Reshaping a nanobody against a response regulator receiver protein

The surface we are looking at is mostly one helix, with neighbouring loops, on a response regulator receiver protein from Sediminispirochaeta. Our binder is a nanobody that lies across it. All the structures are models, and every effect on binding comes from a calculation, not from an experiment.

Here is the target: MSNDTVDAQILLVEDEALIAMAEAHMLEKQGFSVKTVLNGTDAIREGIKNEIDLILMDIDLGRNRMDGTEASKKILEQRDVPIIFLTSHSEKEYVSRVKGITQYGYILKNSGVFVLFQAIEKALKLFNKT

And here is the starting nanobody: QVQLVESGGGLVQAGGSLRLSCTASGRLFDAYVMAWFRQAPGKERDRVSAILVANGTTWYHDSVKGRFTISRDNAKNTVYLQMNSLKPEDTAVYYCAAVNIYDISGGKPNYYWGQGTQVTVSS

Folding the sequences together gives this model.
Amino acid sequence: MSNDTVDAQILLVEDEALIAMAEAHMLEKQGFSVKTVLNGTDAIREGIKNEIDLILMDIDLGRNRMDGTEASKKILEQRDVPIIFLTSHSEKEYVSRVKGITQYGYILKNSGVFVLFQAIEKALKLFNKT
Amino acid sequence: QVQLVESGGGLVQAGGSLRLSCTASGRLFDAYVMAWFRQAPGKERDRVSAILVANGTTWYHDSVKGRFTISRDNAKNTVYLQMNSLKPEDTAVYYCAAVNIYDISGGKPNYYWGQGTQVTVSS
């Protein structure tokens, strides 16, 4: 059972439904409340709601669709919310794309769930201090 | 690795029922999602239903909600798709799939696929 900071409402943005189910499950086991959306349009609609405490944004939301960086920029035009990017890419070019959008970082999907949990808790604590 | 074998397909009249089975011949861990996809002639493979092996949480495509039920038998490494109130538009090859949430590479999930089983719904 996690403490009160891990009861936060997480918006998980992941275009692969089966992976979103699995990721949401691991977050819920840790004590987070999770809402899942499968595309950038829904991510914007849900992410601007004040009930969302943190967004986990997959950068790759489909080749011919709005990518996660564009969705994140549109959300941040509406409200201040911590966004952590999830990526399967380690190339420096992908990392540079997210630096101008969020100070809360990015996580490689294959880094393990513990790394993700620590990043979420850190981001929530930083955001809540400001 | 995991090998998946589907069974239970066949020809059925509209309004009828079929039950598909998918048995894994490898080790399933609690971190697997098992799913059914279908592919009609000339169409792309589309998601039908999924189940999280660890706790039985399910997902259904809107087009099958209320008619299809996914379930699991972890002792047999098997998932089932009970298909009721079948319609001609449900005609497709049905594929079982599995993904391990910790085994992601190349920006896409690594799916294990079965060979498919034909479901034909006549009007």
């Amino acid at each position: 059972m996690s403490n009160d900071t891990v009861d936060a409402q997480i918006l998980l943005v992941e275009d692969e439904a089966l992976i979103a189910m699995a990721e949401a499950h691991m977050l819920e086991k840790q004590g987070f409340s999770v809402k899942t959306v499968l595309n950038g349009t829904d991510a914007i609609r849900e992410g601007i709601k004040n009930e969302i405490d943190l967004i986990l944004m997959d950068i790759d939301l489909g080749r011919n669709r709005m990518d996660g960086t564009e969705a994140s920029k549109k959300i941040l035009e509406q409200r201040d919310v911590p966004i952590i990017f999830l990526t399967s890419h380690s190339e420096k070019e992908y990392v540079s794309r997210v630096k101008g959008i969020t100070q809360y970082g990015y996580i490689l999907k294959n880094s393990g769930v513990f790394v993700l949990f620590q990043a979420i808790e850190k981001a929530l604590k930083l955001f809540n201090k400001t | 690795q995991v090998q998946l074998v589907e069974s239970g397909g066949g020809l059925v009249q509209a309004g009828g029922s079929l039950r598909l089975s998918c048995t894994a011949s490898g080790r399933l861990f609690d971190a697997y999602v098992m799913a059914w996809f279908r592919q009609a002639p000339g169409k792309e493979r589309d998601r039908v239903s999924a189940i999280l092996v660890a706790n039985g949480t399910t997902w259904y495509h809107d087009s099958v909600k209320g008619r299809f039920t996914i379930s699991r038998d972890n002792a047999k490494n098997t998932v089932y798709l009970q298909m009721n109130s079948l319609k001609p538009e449900d005609t497709a090859v049905y594929y079982c799939a599995a993904v391990n949430i910790y085994d992601i590479s190349g920006g896409k999930p690594n799916y294990y696929w079965g060979q498919g089983t034909q479901v034909t719904v006549s009007s």

Numbering runs sequentially along each chain, without an antibody scheme. At the outset, the binder's V33, A35, F37, A50 and Y111 gather around target L18, while CDR2 reaches target M21 and H25 and CDR3 covers target I19, A22 and M26. Each variant changes the binder and is compared with the working design, the best one so far.

We begin with V99M+I101K in CDR3, where V99 rests on target I19 and I101 on target A22 and M26. The predicted effect on binding comes to about nothing, and we keep the starting design. The model cannot place this variant reliably, so there are no contacts to explain why.

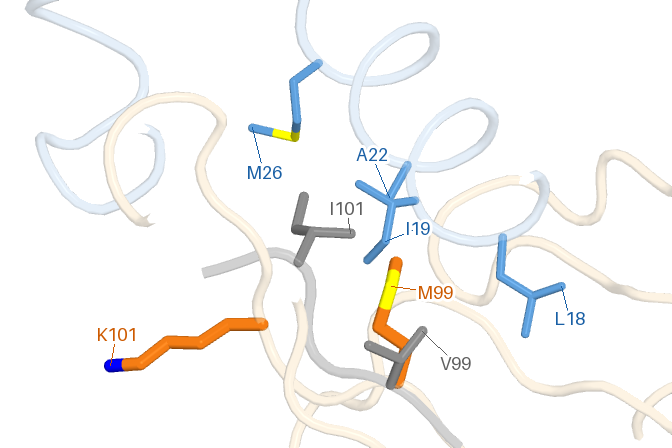
V99M+I101K on the earlier pose near target L18, I19, A22 and M26, with old side chains gray, new ones orange and target residues blue. Dashes in these pictures mark polar contacts in a single prediction; the text goes by what most predictions agree on, which may be fewer bonds.

Next is D103S+Y111W, also in CDR3. D103 has no lasting contact, while Y111 hydrogen-bonds to target E16 and leans on target L18. At a glance, the pair seems to help predicted binding, and it becomes the working design. W111 keeps L18 without the hydrogen bond, S103 stays uninvolved, and the binder's F37 and A50 leave L18. A broader ring may cover leucine better, though either change could be responsible.

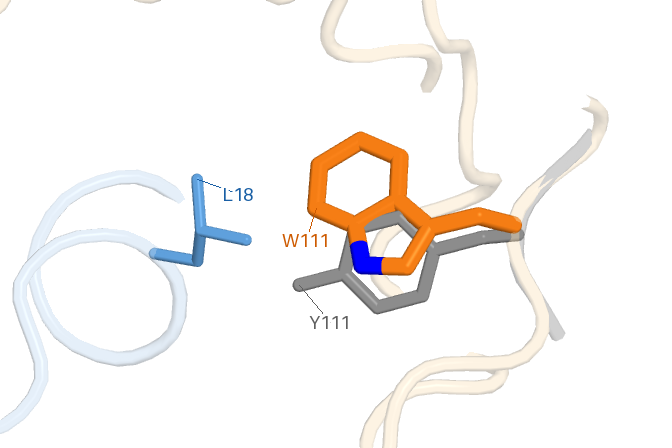
Y111W beside target L18, with the old binder laid onto the new pose.

D30S+W111Y alters a CDR1 aspartate that grazes target H25 and restores tyrosine against target L18. These changes sharply reduce predicted affinity, and no dependable pose emerges. That fits a preference for tryptophan, but D30S may share the blame.

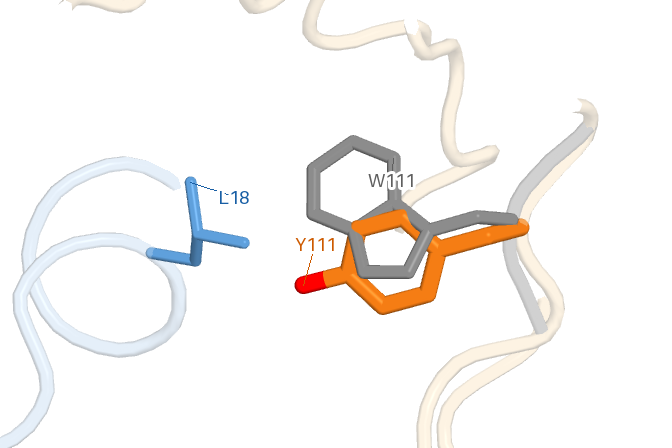
W111Y beside target L18, laid onto the earlier pose.

Now take V33L alone, in CDR1, where valine touches target L18. It probably leaves the binder holding more tightly, by prediction, and we carry it forward. Leucine reaches both L18 and target M21. The pose shifts, bringing the binder's A50 and W59 onto L18 and its N55 into a hydrogen bond with target H25. The longer side chain likely fills this nonpolar patch better.

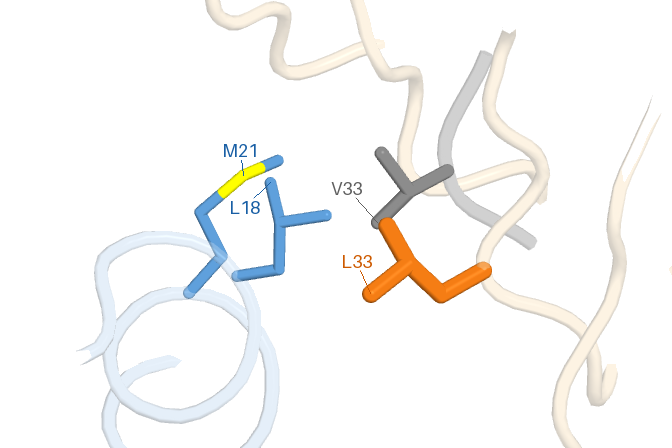
V33L with target L18 and M21.

N55T+I101D changes that hydrogen-bonding CDR2 asparagine, along with the isoleucine on target A22 and M26. Predicted binding goes steeply downward, with no trustworthy pose. Burying aspartate against nonpolar residues could be costly, but lysine there, alongside V99M, made little difference, so we cannot simply blame charge.

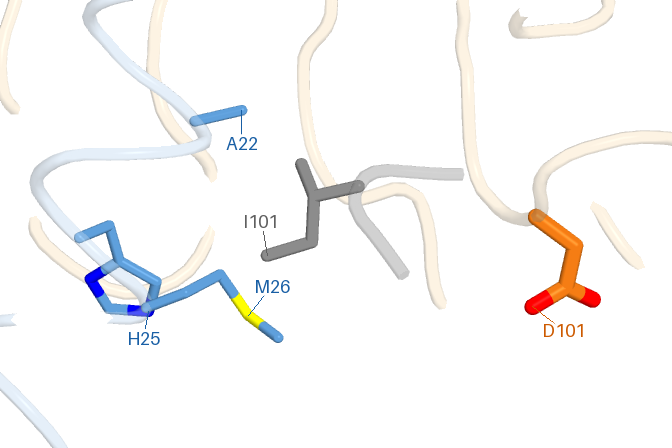
I101D near target A22, H25 and M26, laid onto the earlier pose.

In Y32M+G107L, the CDR1 tyrosine has no regular partner, and the CDR3 glycine only brushes target I19, K109 and N110. The pair looks neutral for predicted binding, so we leave it. M32 finds no steady partner either. L107 meets target D60, a charged residue that probably offers leucine little.

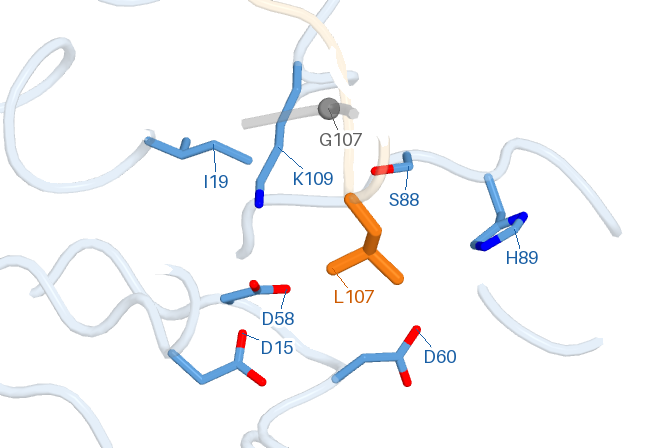
G107L among target D15, I19, D58, D60, S88, H89 and K109.

N55R+G107P revisits that glycine and the asparagine bonded to target H25. The changes are about neutral for computed affinity. R55 lies against H25 and forms a salt bridge with target E28, and P107 touches target S88. However, the binder's G106 loses its backbone hydrogen bond to target E23, so gains and losses may cancel.

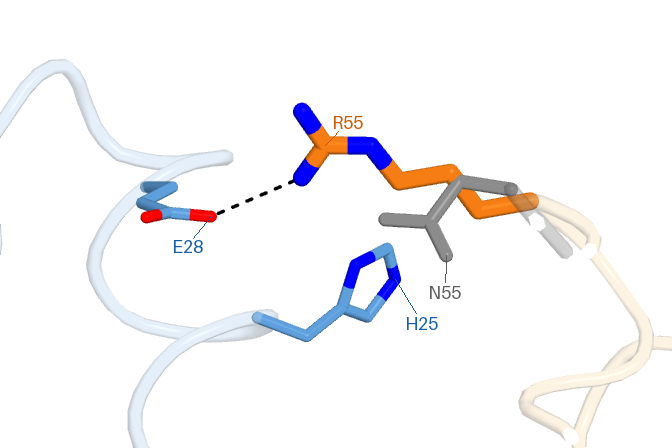
N55R with target H25 and E28.

S103R+S105P changes two CDR3 serines. S103 skims target N110, while S105 sits against it and shares a backbone hydrogen bond with it. We expect the binder to hold about as tightly as before. R103 bonds to the backbone of N110, while proline, which lacks an amide hydrogen, makes only glancing contacts. One bond seems to replace another.

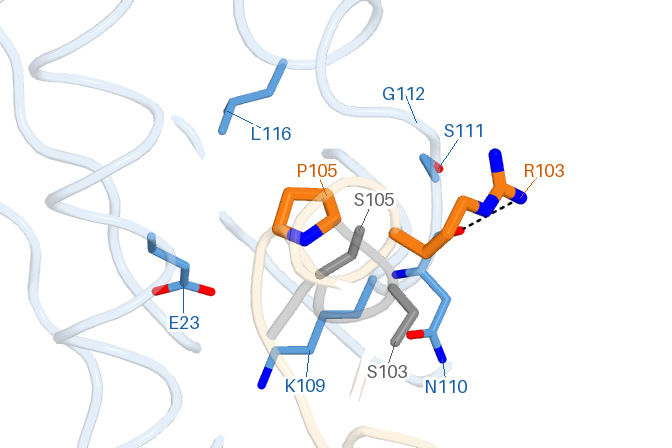
S103R+S105P near target E23, K109, N110, S111, G112 and L116.

With T57L+S105W, we replace a CDR2 threonine resting on target M21 and the same serine bonded to target N110. Predicted binding moves in neither direction. L57 stays on M21, and W105 reaches target E23, V113 and L116. The backbone bonds from binder positions 105 and 106 disappear, perhaps offsetting the added packing.

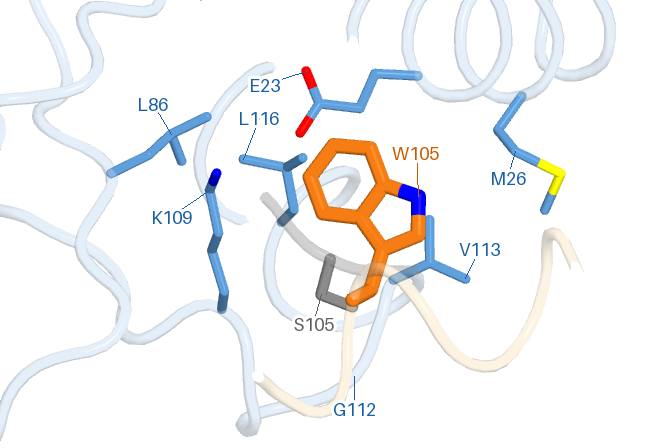
S105W among target E23, M26, L86, K109, G112, V113 and L116.

L52F+T58E is all CDR2, where L52 lies on target M21 and H25 and T58 scarcely reaches M21. This appears to hurt predicted binding badly, and the model settles on no clear pose. The ring may crowd the helix, or the new charge may be unwelcome.

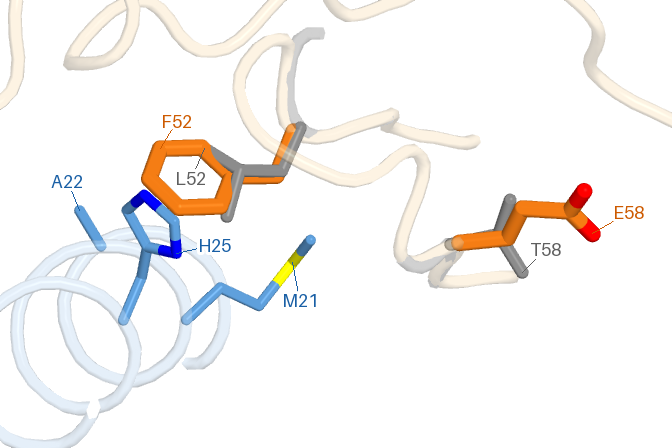
L52F+T58E near target M21, A22 and H25, laid onto the earlier pose.

Here is G107L by itself, replacing the glycine that brushes target I19, K109 and N110. The change is essentially neutral for predicted affinity. Leucine only grazes K109, and the binder's S105 and G106 lose their backbone bonds to target N110 and E23. Glycine's flexibility may help those bonds form, though losing them costs little overall.

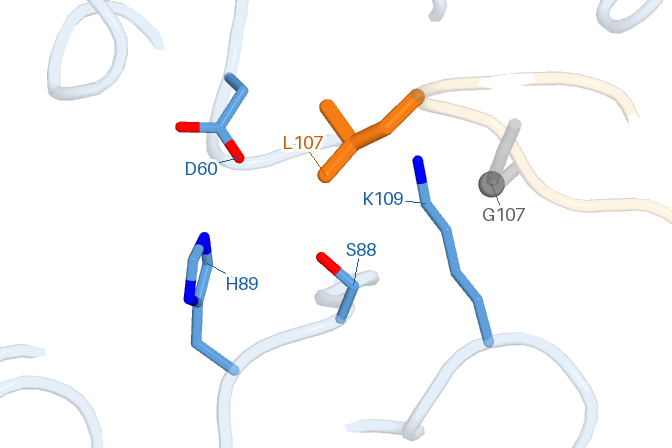
G107L near target D60, S88, H89 and K109, with the old binder laid onto the new pose.

W59F+G107S pairs that position with a CDR2 tryptophan spanning target A17, L18 and M21. The binder probably holds less tightly, according to the model. F59 retains only L18, S107 makes faint contacts, and the same backbone bonds go. Since G107L lost those without a clear penalty, the smaller ring is the likelier cause.

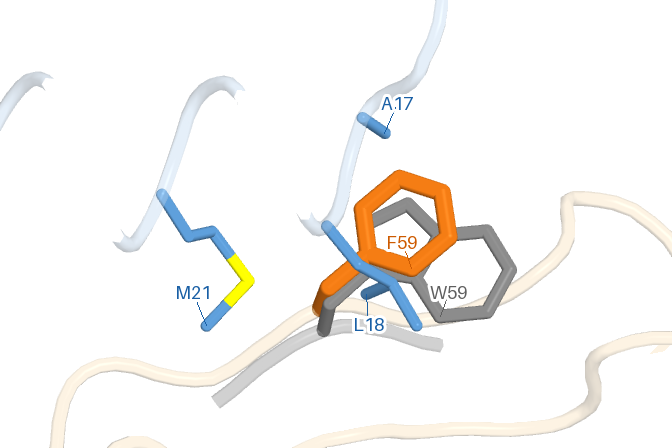
W59F with target A17, L18 and M21.

L33I+A35Q changes the leucine on target L18 and M21, and a nearby CDR1 alanine just within reach of L18. The predicted direction is strongly downward, and no reliable pose is found. Isoleucine's early branch may fit poorly, or glutamine may push a polar group into a tight nonpolar space.

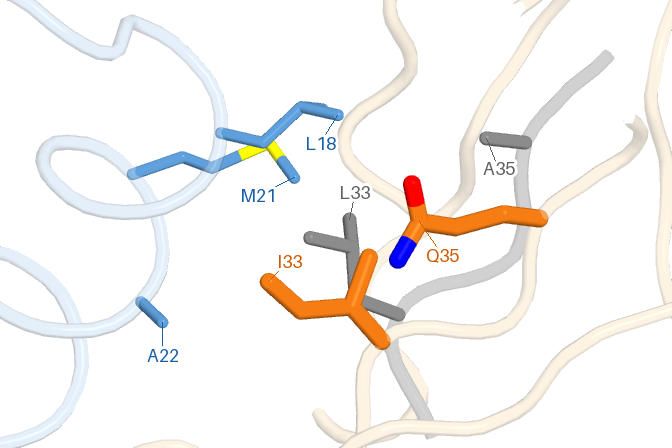
L33I+A35Q near target L18, M21 and A22.

W59M+Y102F again replaces the tryptophan over target A17, L18 and M21, plus a CDR3 tyrosine that touches target M26 and hydrogen-bonds to target K29. It looks very damaging to predicted binding, and the pose is uncertain. Both replacements of W59 accompany a decline, suggesting that its broad ring matters, although the missing tyrosine hydroxyl could contribute here.

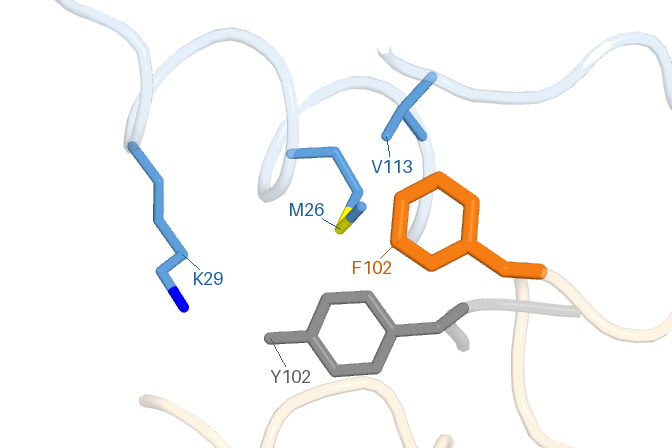
Y102F near target M26, K29 and V113, laid onto the earlier pose.

L33F+S105L takes the leucine on target L18 and M21 together with the serine bonded to target N110. The changes enhance predicted affinity, giving a new working design. F33 adds target A22 to its reach, and L105 lies on target A22 and E23. As the pose shifts, the binder's I104 gains L18 and its W59 leaves it, while its R47 and Y102 lose their polar links to target E16 and K29. Fuller nonpolar coverage of the helix may outweigh those losses.

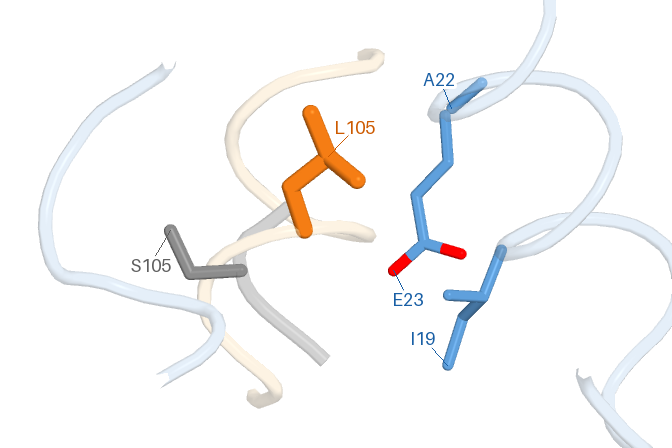
S105L near target I19, A22 and E23, with the old binder laid onto the new pose.

Then comes T57R+G107L. T57 rests on target M21, and G107 now has no steady partner. We expect tighter binding from this pair, and keep both changes. R57 forms a salt bridge with target E28, and L107 lies against target K109. The charge pairing is an attractive explanation, but G107L was neutral only in an earlier pose and may contribute now.

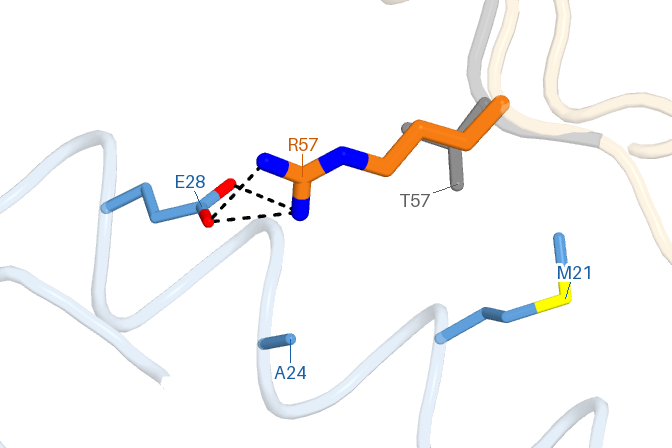
T57R with target M21, A24 and E28.

F33V puts the original valine in place of the ring covering target L18, M21 and A22. Predicted binding goes down. Valine hardly reaches L18, and although the binder's R57 picks up M21 and its I104 picks up A22, its L107 leaves target K109. This single change supports the value of a large side chain here.

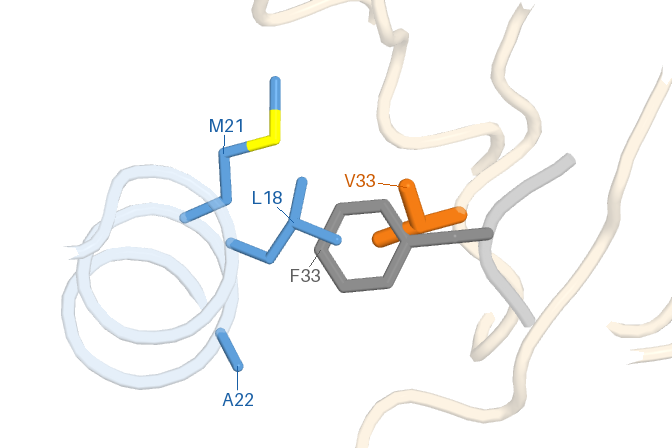
F33V with target L18, M21 and A22.

F33V+I104A replaces the same ring and the CDR3 isoleucine on target L18 and I19. This seems to hurt predicted binding severely. V33 touches target M21 and A22, and A104 keeps only I19. The binder's F37 and A50 return to L18 and its R47 to target E16, but its L105 and L107 lose target A22 and K109. The drop exceeds that of F33V alone, suggesting that I104's bulk matters too.

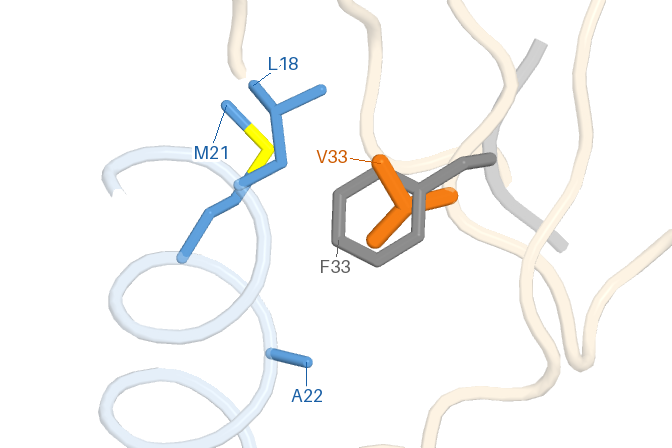
F33V with target L18, M21 and A22.

The best design overall therefore carries V33F+T57R+D103S+S105L+G107L+Y111W. It is predicted to bind far better than the start, though the modelled interface is only moderately certain.

Its sequence is: QVQLVESGGGLVQAGGSLRLSCTASGRLFDAYFMAWFRQAPGKERDRVSAILVANGRTWYHDSVKGRFTISRDNAKNTVYLQMNSLKPEDTAVYYCAAVNIYSILGLKPNWYWGQGTQVTVSS

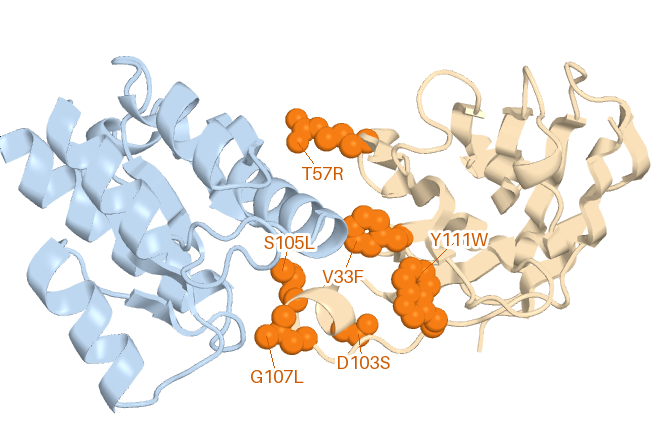
The whole final complex, with the target pale blue, the binder pale orange and side chains that differ from the start as orange spheres.

So what does this target want? The predictions favor broad nonpolar coverage of its helix around L18, I19, M21 and A22. The clearest evidence is at binder position 33, where leucine and phenylalanine each beat valine, followed by isoleucine over alanine at 104. With less certainty, since they were tested in pairs, they favor tryptophan at 59 and 111, leucine at 105, and arginine at 57 facing target E28. The binder's L52 and Y102 extend the coverage to target H25 and M26, and its L107 meets target K109.

The predictions argue against shrinking the side chains around target L18, and suggest caution with glutamine at binder position 35, phenylalanine at 52 and acidic residues at 58 or 101, each seen only alongside another change. New contacts in the CDR3 loop often merely replace old ones, so judge each change by the whole interface it leaves.